Designing a nanobody against a helix-turn-helix domain

The target is an HTH cro/C1-type domain-containing protein from a Phycisphaerales bacterium.

Target sequence: MTVSEQLRKAIEDCGLSRFELAKRSGVAESVLSRFVVSGRELRSGNLDQLCKTLGLRLAPAKPAKRGKGQ

Starting nanobody: QVQLVESGGGLVQPGGSLRLSCAASGITSSINSGGWYRQAPGKQRELVARSWADGDIEYADSVKGRFTISRDNDKSTVYLQMNSLKPEDTAVYYCNILAYSRDTPRIVGSWGQGTQVTVSS

Modelled complex:
């Protein structure tokens, strides 16, 4: 899953309404709707505000396989 | 699965106090944010108080000065201290917890089943 796909899922699963999330994050409700429903991209500033509101952080990707997969 | 155990509701007289608790299990770390919402018969669910991920706290205007939200990250629990209760506070109170699920590699929001708070003489 890409970062955008993960964020869309977090927005859907956070239990907050889009109105409430928009109010708290400062990201316009229309921007949230286009991002979640229409698959439009977010500017990095909006991504930052949504992650801050939800408490999301980037983590290193898990190794695809351990080096002993041979 | 994230699971929530709510407790502390009940029947009290006007002016009384209750403390609600919401304990989360099935999460990988402390909660990201948590809050309390309420729904009275015939009304929409409304925010009462929320402790946000950045440490900010939000209260509905109708409860400011009477209710206090807090949390214990070691116990993965969010509390709502309700003082000076009024009949208009009568509702089912729901906890919402935003946390990283142990079962999936992403953050999820979870709702409690609700606890009745009734304020009447």

The site spans helices bearing target D13, E20, R24 and L54, and loops bearing C14, G15, L16, G55 and L56. Numbering is sequential along each chain and follows no antibody scheme. All structures and binding effects here are computed, and none is measured. Each step modifies the incumbent, the best design so far, and is compared with it.

Step 1 combines E58Y in CDR2 with L98S in CDR3. E58 grazes target K23 and R24, while L98 rests on target C14 and L54. The pair is predicted to destabilize the complex and is dropped. No reliable pose emerges, so lost hydrophobic packing is only a possible cause.

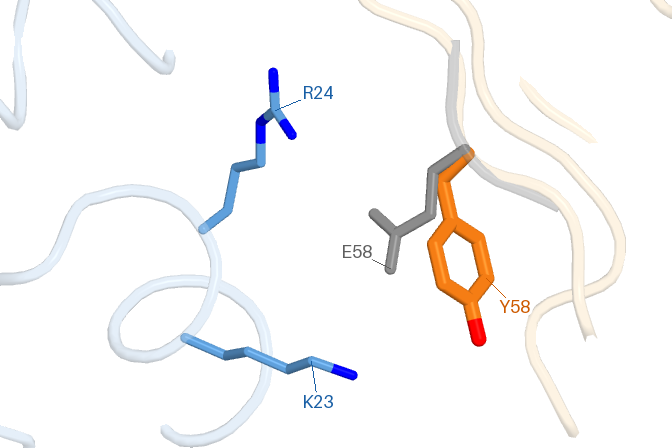
E58Y on the earlier pose near target K23 and R24, with the old side chain gray, the new one orange and target residues blue. In every panel, a dashed line is a polar contact in that particular model; the text goes by what most predictions agree on, which may be fewer bonds.

Step 2 makes W52Y in CDR2 and G109I in CDR3. W52 lies against target L16, R24 and T53, and G109 forms a backbone hydrogen bond with target D13. Computed binding goes down, and the incumbent stays. The pose is uncertain, and either replacement could be responsible.

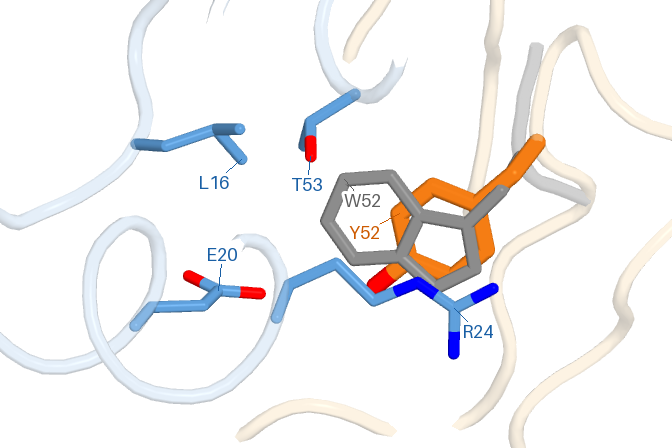
W52Y on the earlier pose near target L16, E20, R24 and T53.

Step 3 makes A53W and D54T in CDR2. A53 skims target residues K52 to G55, while D54 contacts target K52 and forms a salt bridge with R24. The variant is a poorer predicted binder and is discarded. Without a dependable pose, the added bulk and the lost charge remain equally plausible causes.

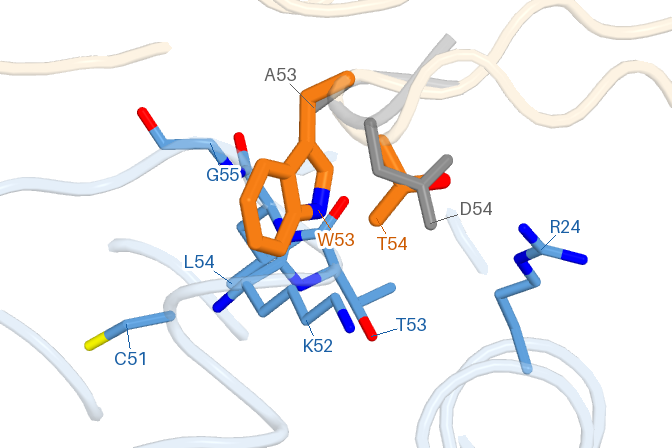
A53W and D54T on the earlier pose near target R24 and C51 to G55.

Step 4 brings R106F and I107P to CDR3. R106 forms a salt bridge with target D13 but presses against the like-charged K9, and I107 contacts target A10 and L56. The pair is predicted to stabilize the complex and joins the incumbent. F106 lies against target M1, K9, A10 and D13, while P107 retains L56. Relief of charge repulsion may contribute, as may proline's stiffening of the loop.

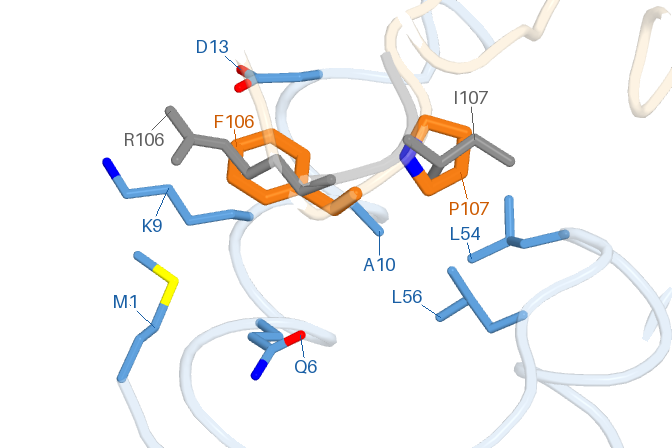
R106F and I107P near target M1, K9, A10, D13 and L56.

Step 5 pairs L98G with P107K. L98 contacts target C14 and L54, and P107 sits on target L56. Computed binding falls sharply, and neither is kept. No trustworthy pose results, but both replacements remove nonpolar side chains from a nonpolar patch, which could explain the loss.

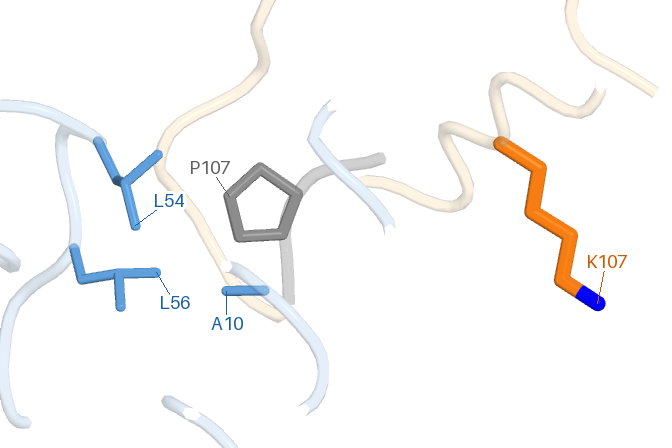
P107K on the earlier pose near target A10, L54 and L56.

Step 6 combines S33I in CDR1 with W52Y. S33 has no stable contact, and W52 touches target L16, R24 and T53. This is a better predicted binder and becomes the incumbent. I33 reaches target L16 and L54, and Y52 keeps L16 and R24. The pose shifts: binder Y37 leaves target E20 and, along with binder R50, hydrogen bonds to the backbone of target G15. Isoleucine plausibly suits the leucine patch, though its effect is not isolated. The return of W52Y makes G109I the likelier liability in step 2.

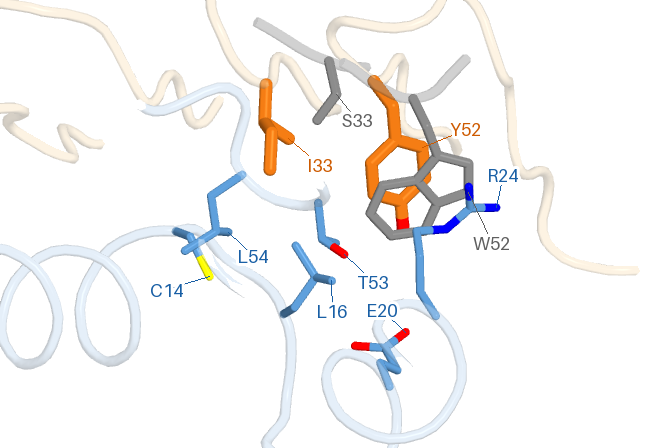
S33I and W52Y near target L16, R24, T53 and L54.

Step 7 makes N32T in CDR1 and Y100G in CDR3. N32 hydrogen bonds to the backbone of target L54 and G55. Y100 rests on target L56 and bonds to the backbone of R57. The combination is predicted to be harmful and is set aside. T32 keeps the bond to L54 but merely leans on G55, and G100 has no lasting contact. Either loss might matter.

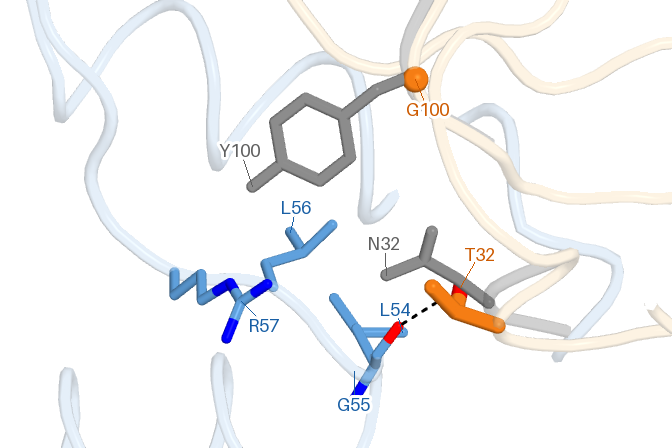
N32T and Y100G near target L54 to R57.

Step 8 makes Y100M alone, replacing the ring that meets target L56 and R57. The replacement is predicted to be harmless, but offers no clear gain, so Y100 stays. M100 makes no persistent contact, suggesting that the tyrosine's contacts are dispensable. Step 7 may instead reflect N32T or the flexibility of glycine.

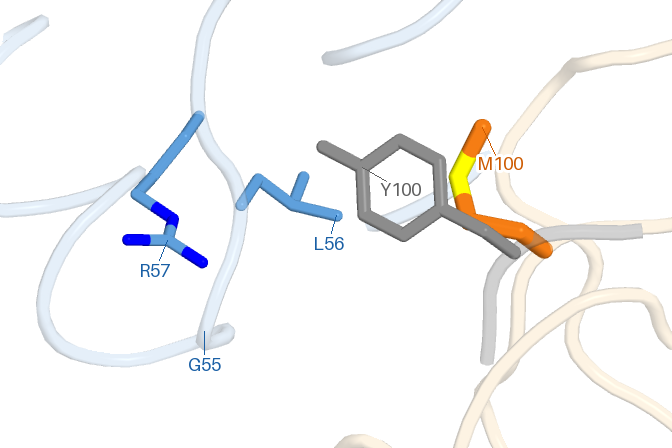
Y100M near target G55, L56 and R57.

Step 9 is G109K, at a glycine that now only brushes target D13. It is predicted to destabilize the complex severely and is rejected. No credible pose is found. Lysine might seem a natural partner for aspartate, but there is probably too little room for it.

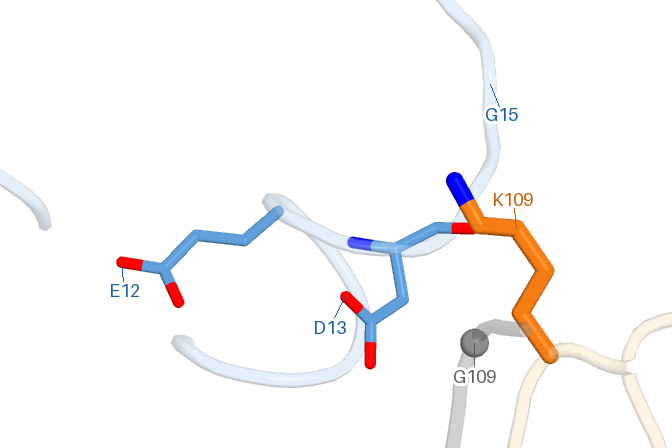
G109K near target E12, D13 and G15.

Step 10 makes N96M and G109R in CDR3. N96 hydrogen bonds to the backbone of target D13, which G109 grazes. The variant is a much poorer predicted binder, so the incumbent stands. Its pose is unresolved. Arginine may crowd the site, and methionine cannot reproduce the amide's hydrogen bond.

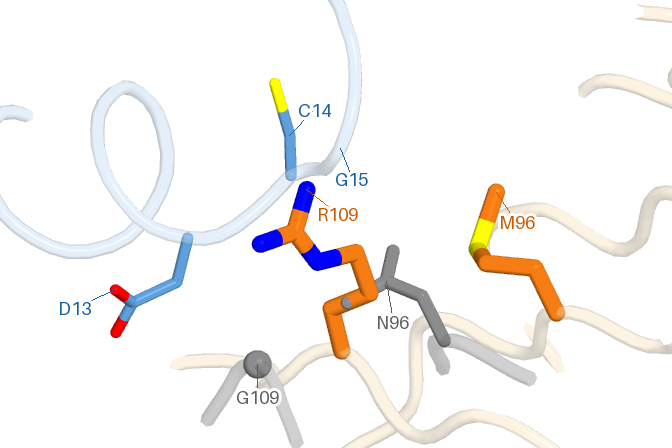
N96M and G109R near target D13, C14 and G15.

Step 11 combines Y100E and G109P. Y100 contacts target L56 and R57, and G109 lies just at the edge of target D13. Computed binding drops steeply, and both are discarded. There is no firm pose to inspect. Proline may distort the backbone, although a cost from the new negative charge cannot be excluded.

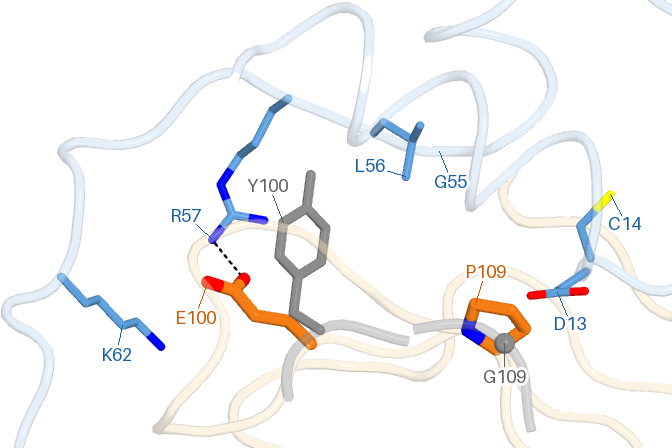
Y100E and G109P near target D13, C14, L56 and R57.

Step 12 is A53Y, where alanine makes only glancing contact with target G55. The replacement is predicted to be helpful and is carried forward. Y53 lies across target K52, L54 and G55 and hydrogen bonds to the backbone of K52. It seems to cover surface that alanine cannot reach. Bulk alone therefore does not explain step 3, where tryptophan's shape or D54T may be responsible.

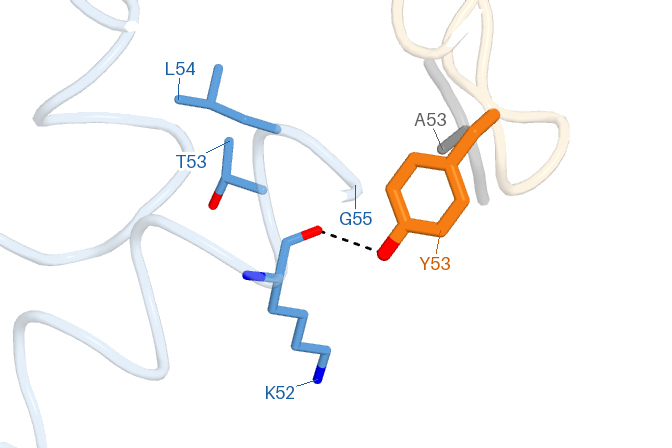
A53Y near target K52 to G55.

Step 13 pairs N32V with L98Y. N32 bonds to the backbone of target L54 and G55, and L98 contacts target A10, C14 and L54. The pair is predicted to be very harmful and is not kept. V32 loses the hydrogen bonds, and Y98 trades L54 for D13. Binder I33 and Y53 also lose target L54, suggesting that the packing around this leucine is disrupted.

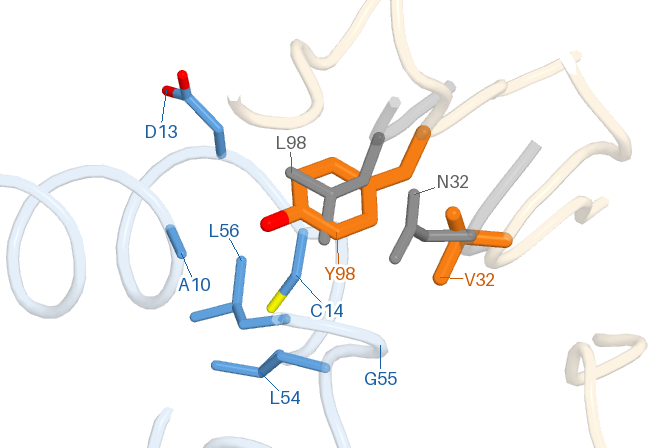
N32V and L98Y near target A10, D13, C14, L54 and G55.

Step 14 is R50G in CDR2. R50 bonds to the backbone of target G15, lies on L16 and forms a salt bridge with E20. Computed binding goes down heavily, so R50 stays. G50 holds no contact, binder Y53 loses its bond to target K52, and binder D54 loses its salt bridge with target R24. The arginine appears to anchor its neighbors too.

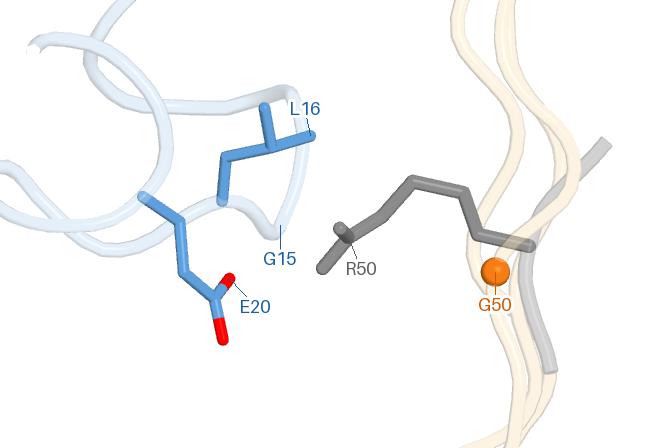
R50G near target G15, L16 and E20.

Step 15 makes P105G and G109A in CDR3. P105 skims target Q6 and A59, and G109 skims target D13. Computed binding goes up, and both enter the incumbent. G105 only grazes target K62, while A109 settles against target D13 and C14. Binder N96 gains packing with target C14 and G15, and binder W111 bonds to the backbone of target D13, though binder L98 loses target A10. A methyl group may fit where larger groups cannot, but a more flexible loop could also contribute.

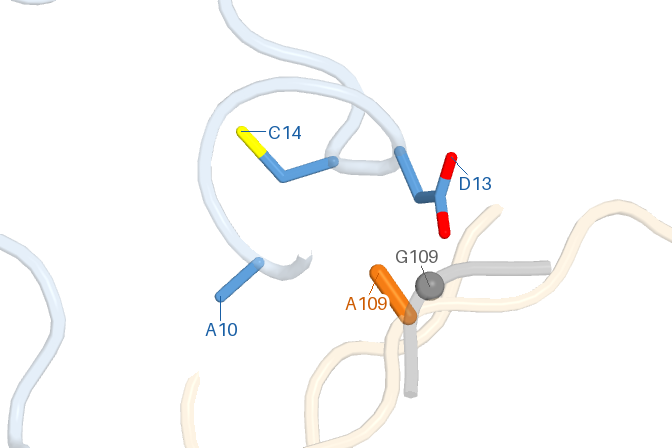
G109A near target A10, D13 and C14.

Step 16 is R50W, replacing the arginine that engages target G15, L16 and E20. The variant is a far poorer predicted binder and is dropped. It yields no convincing pose. Like glycine, tryptophan cannot form the salt bridge, so size alone seems no substitute for arginine.

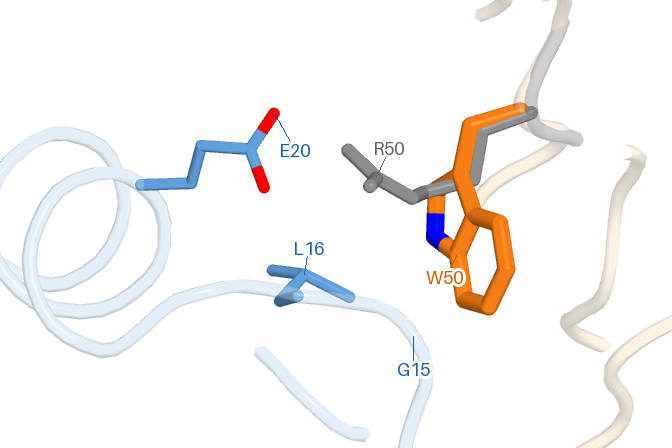
R50W on the earlier pose near target G15, L16 and E20.

The best design overall comes from step 15 and carries S33I, W52Y, A53Y, P105G, R106F, I107P and G109A. It is a far better predicted binder than the start, with a confidently modelled interface.

Final nanobody: QVQLVESGGGLVQPGGSLRLSCAASGITSSINIGGWYRQAPGKQRELVARSYYDGDIEYADSVKGRFTISRDNDKSTVYLQMNSLKPEDTAVYYCNILAYSRDTGFPVASWGQGTQVTVSS

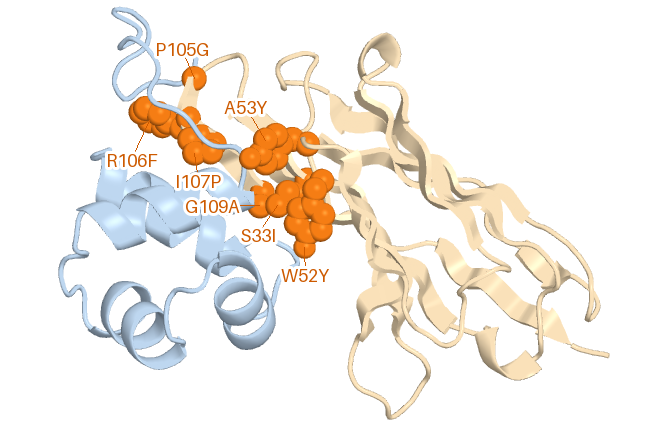
The final complex, with the target pale blue, the binder pale orange and side chains that differ from the start as orange spheres.

Against this target, the predictions favor nonpolar cover for its leucines L16, L54 and L56, supplied by binder I33, L98 and P107. They favor hydrogen bonds to its exposed backbone, from binder N32 at L54 and G55, and from binder Y37, N96 and W111 around D13 to G15. Target R24 meets the acidic binder residues D56 and E58, and binder F106 covers target M1 and Q6. Many of these preferences rest on paired replacements or modelled contacts alone.

The clearest evidence favors arginine at binder position 50, facing target E20, and tyrosine at 53, over target K52 to G55. Position 100 tolerates methionine, while 109 appears to need glycine or alanine. The predictions argue against replacing R50, putting bulky residues or proline at 109, and disturbing N32 and L98 around target L54.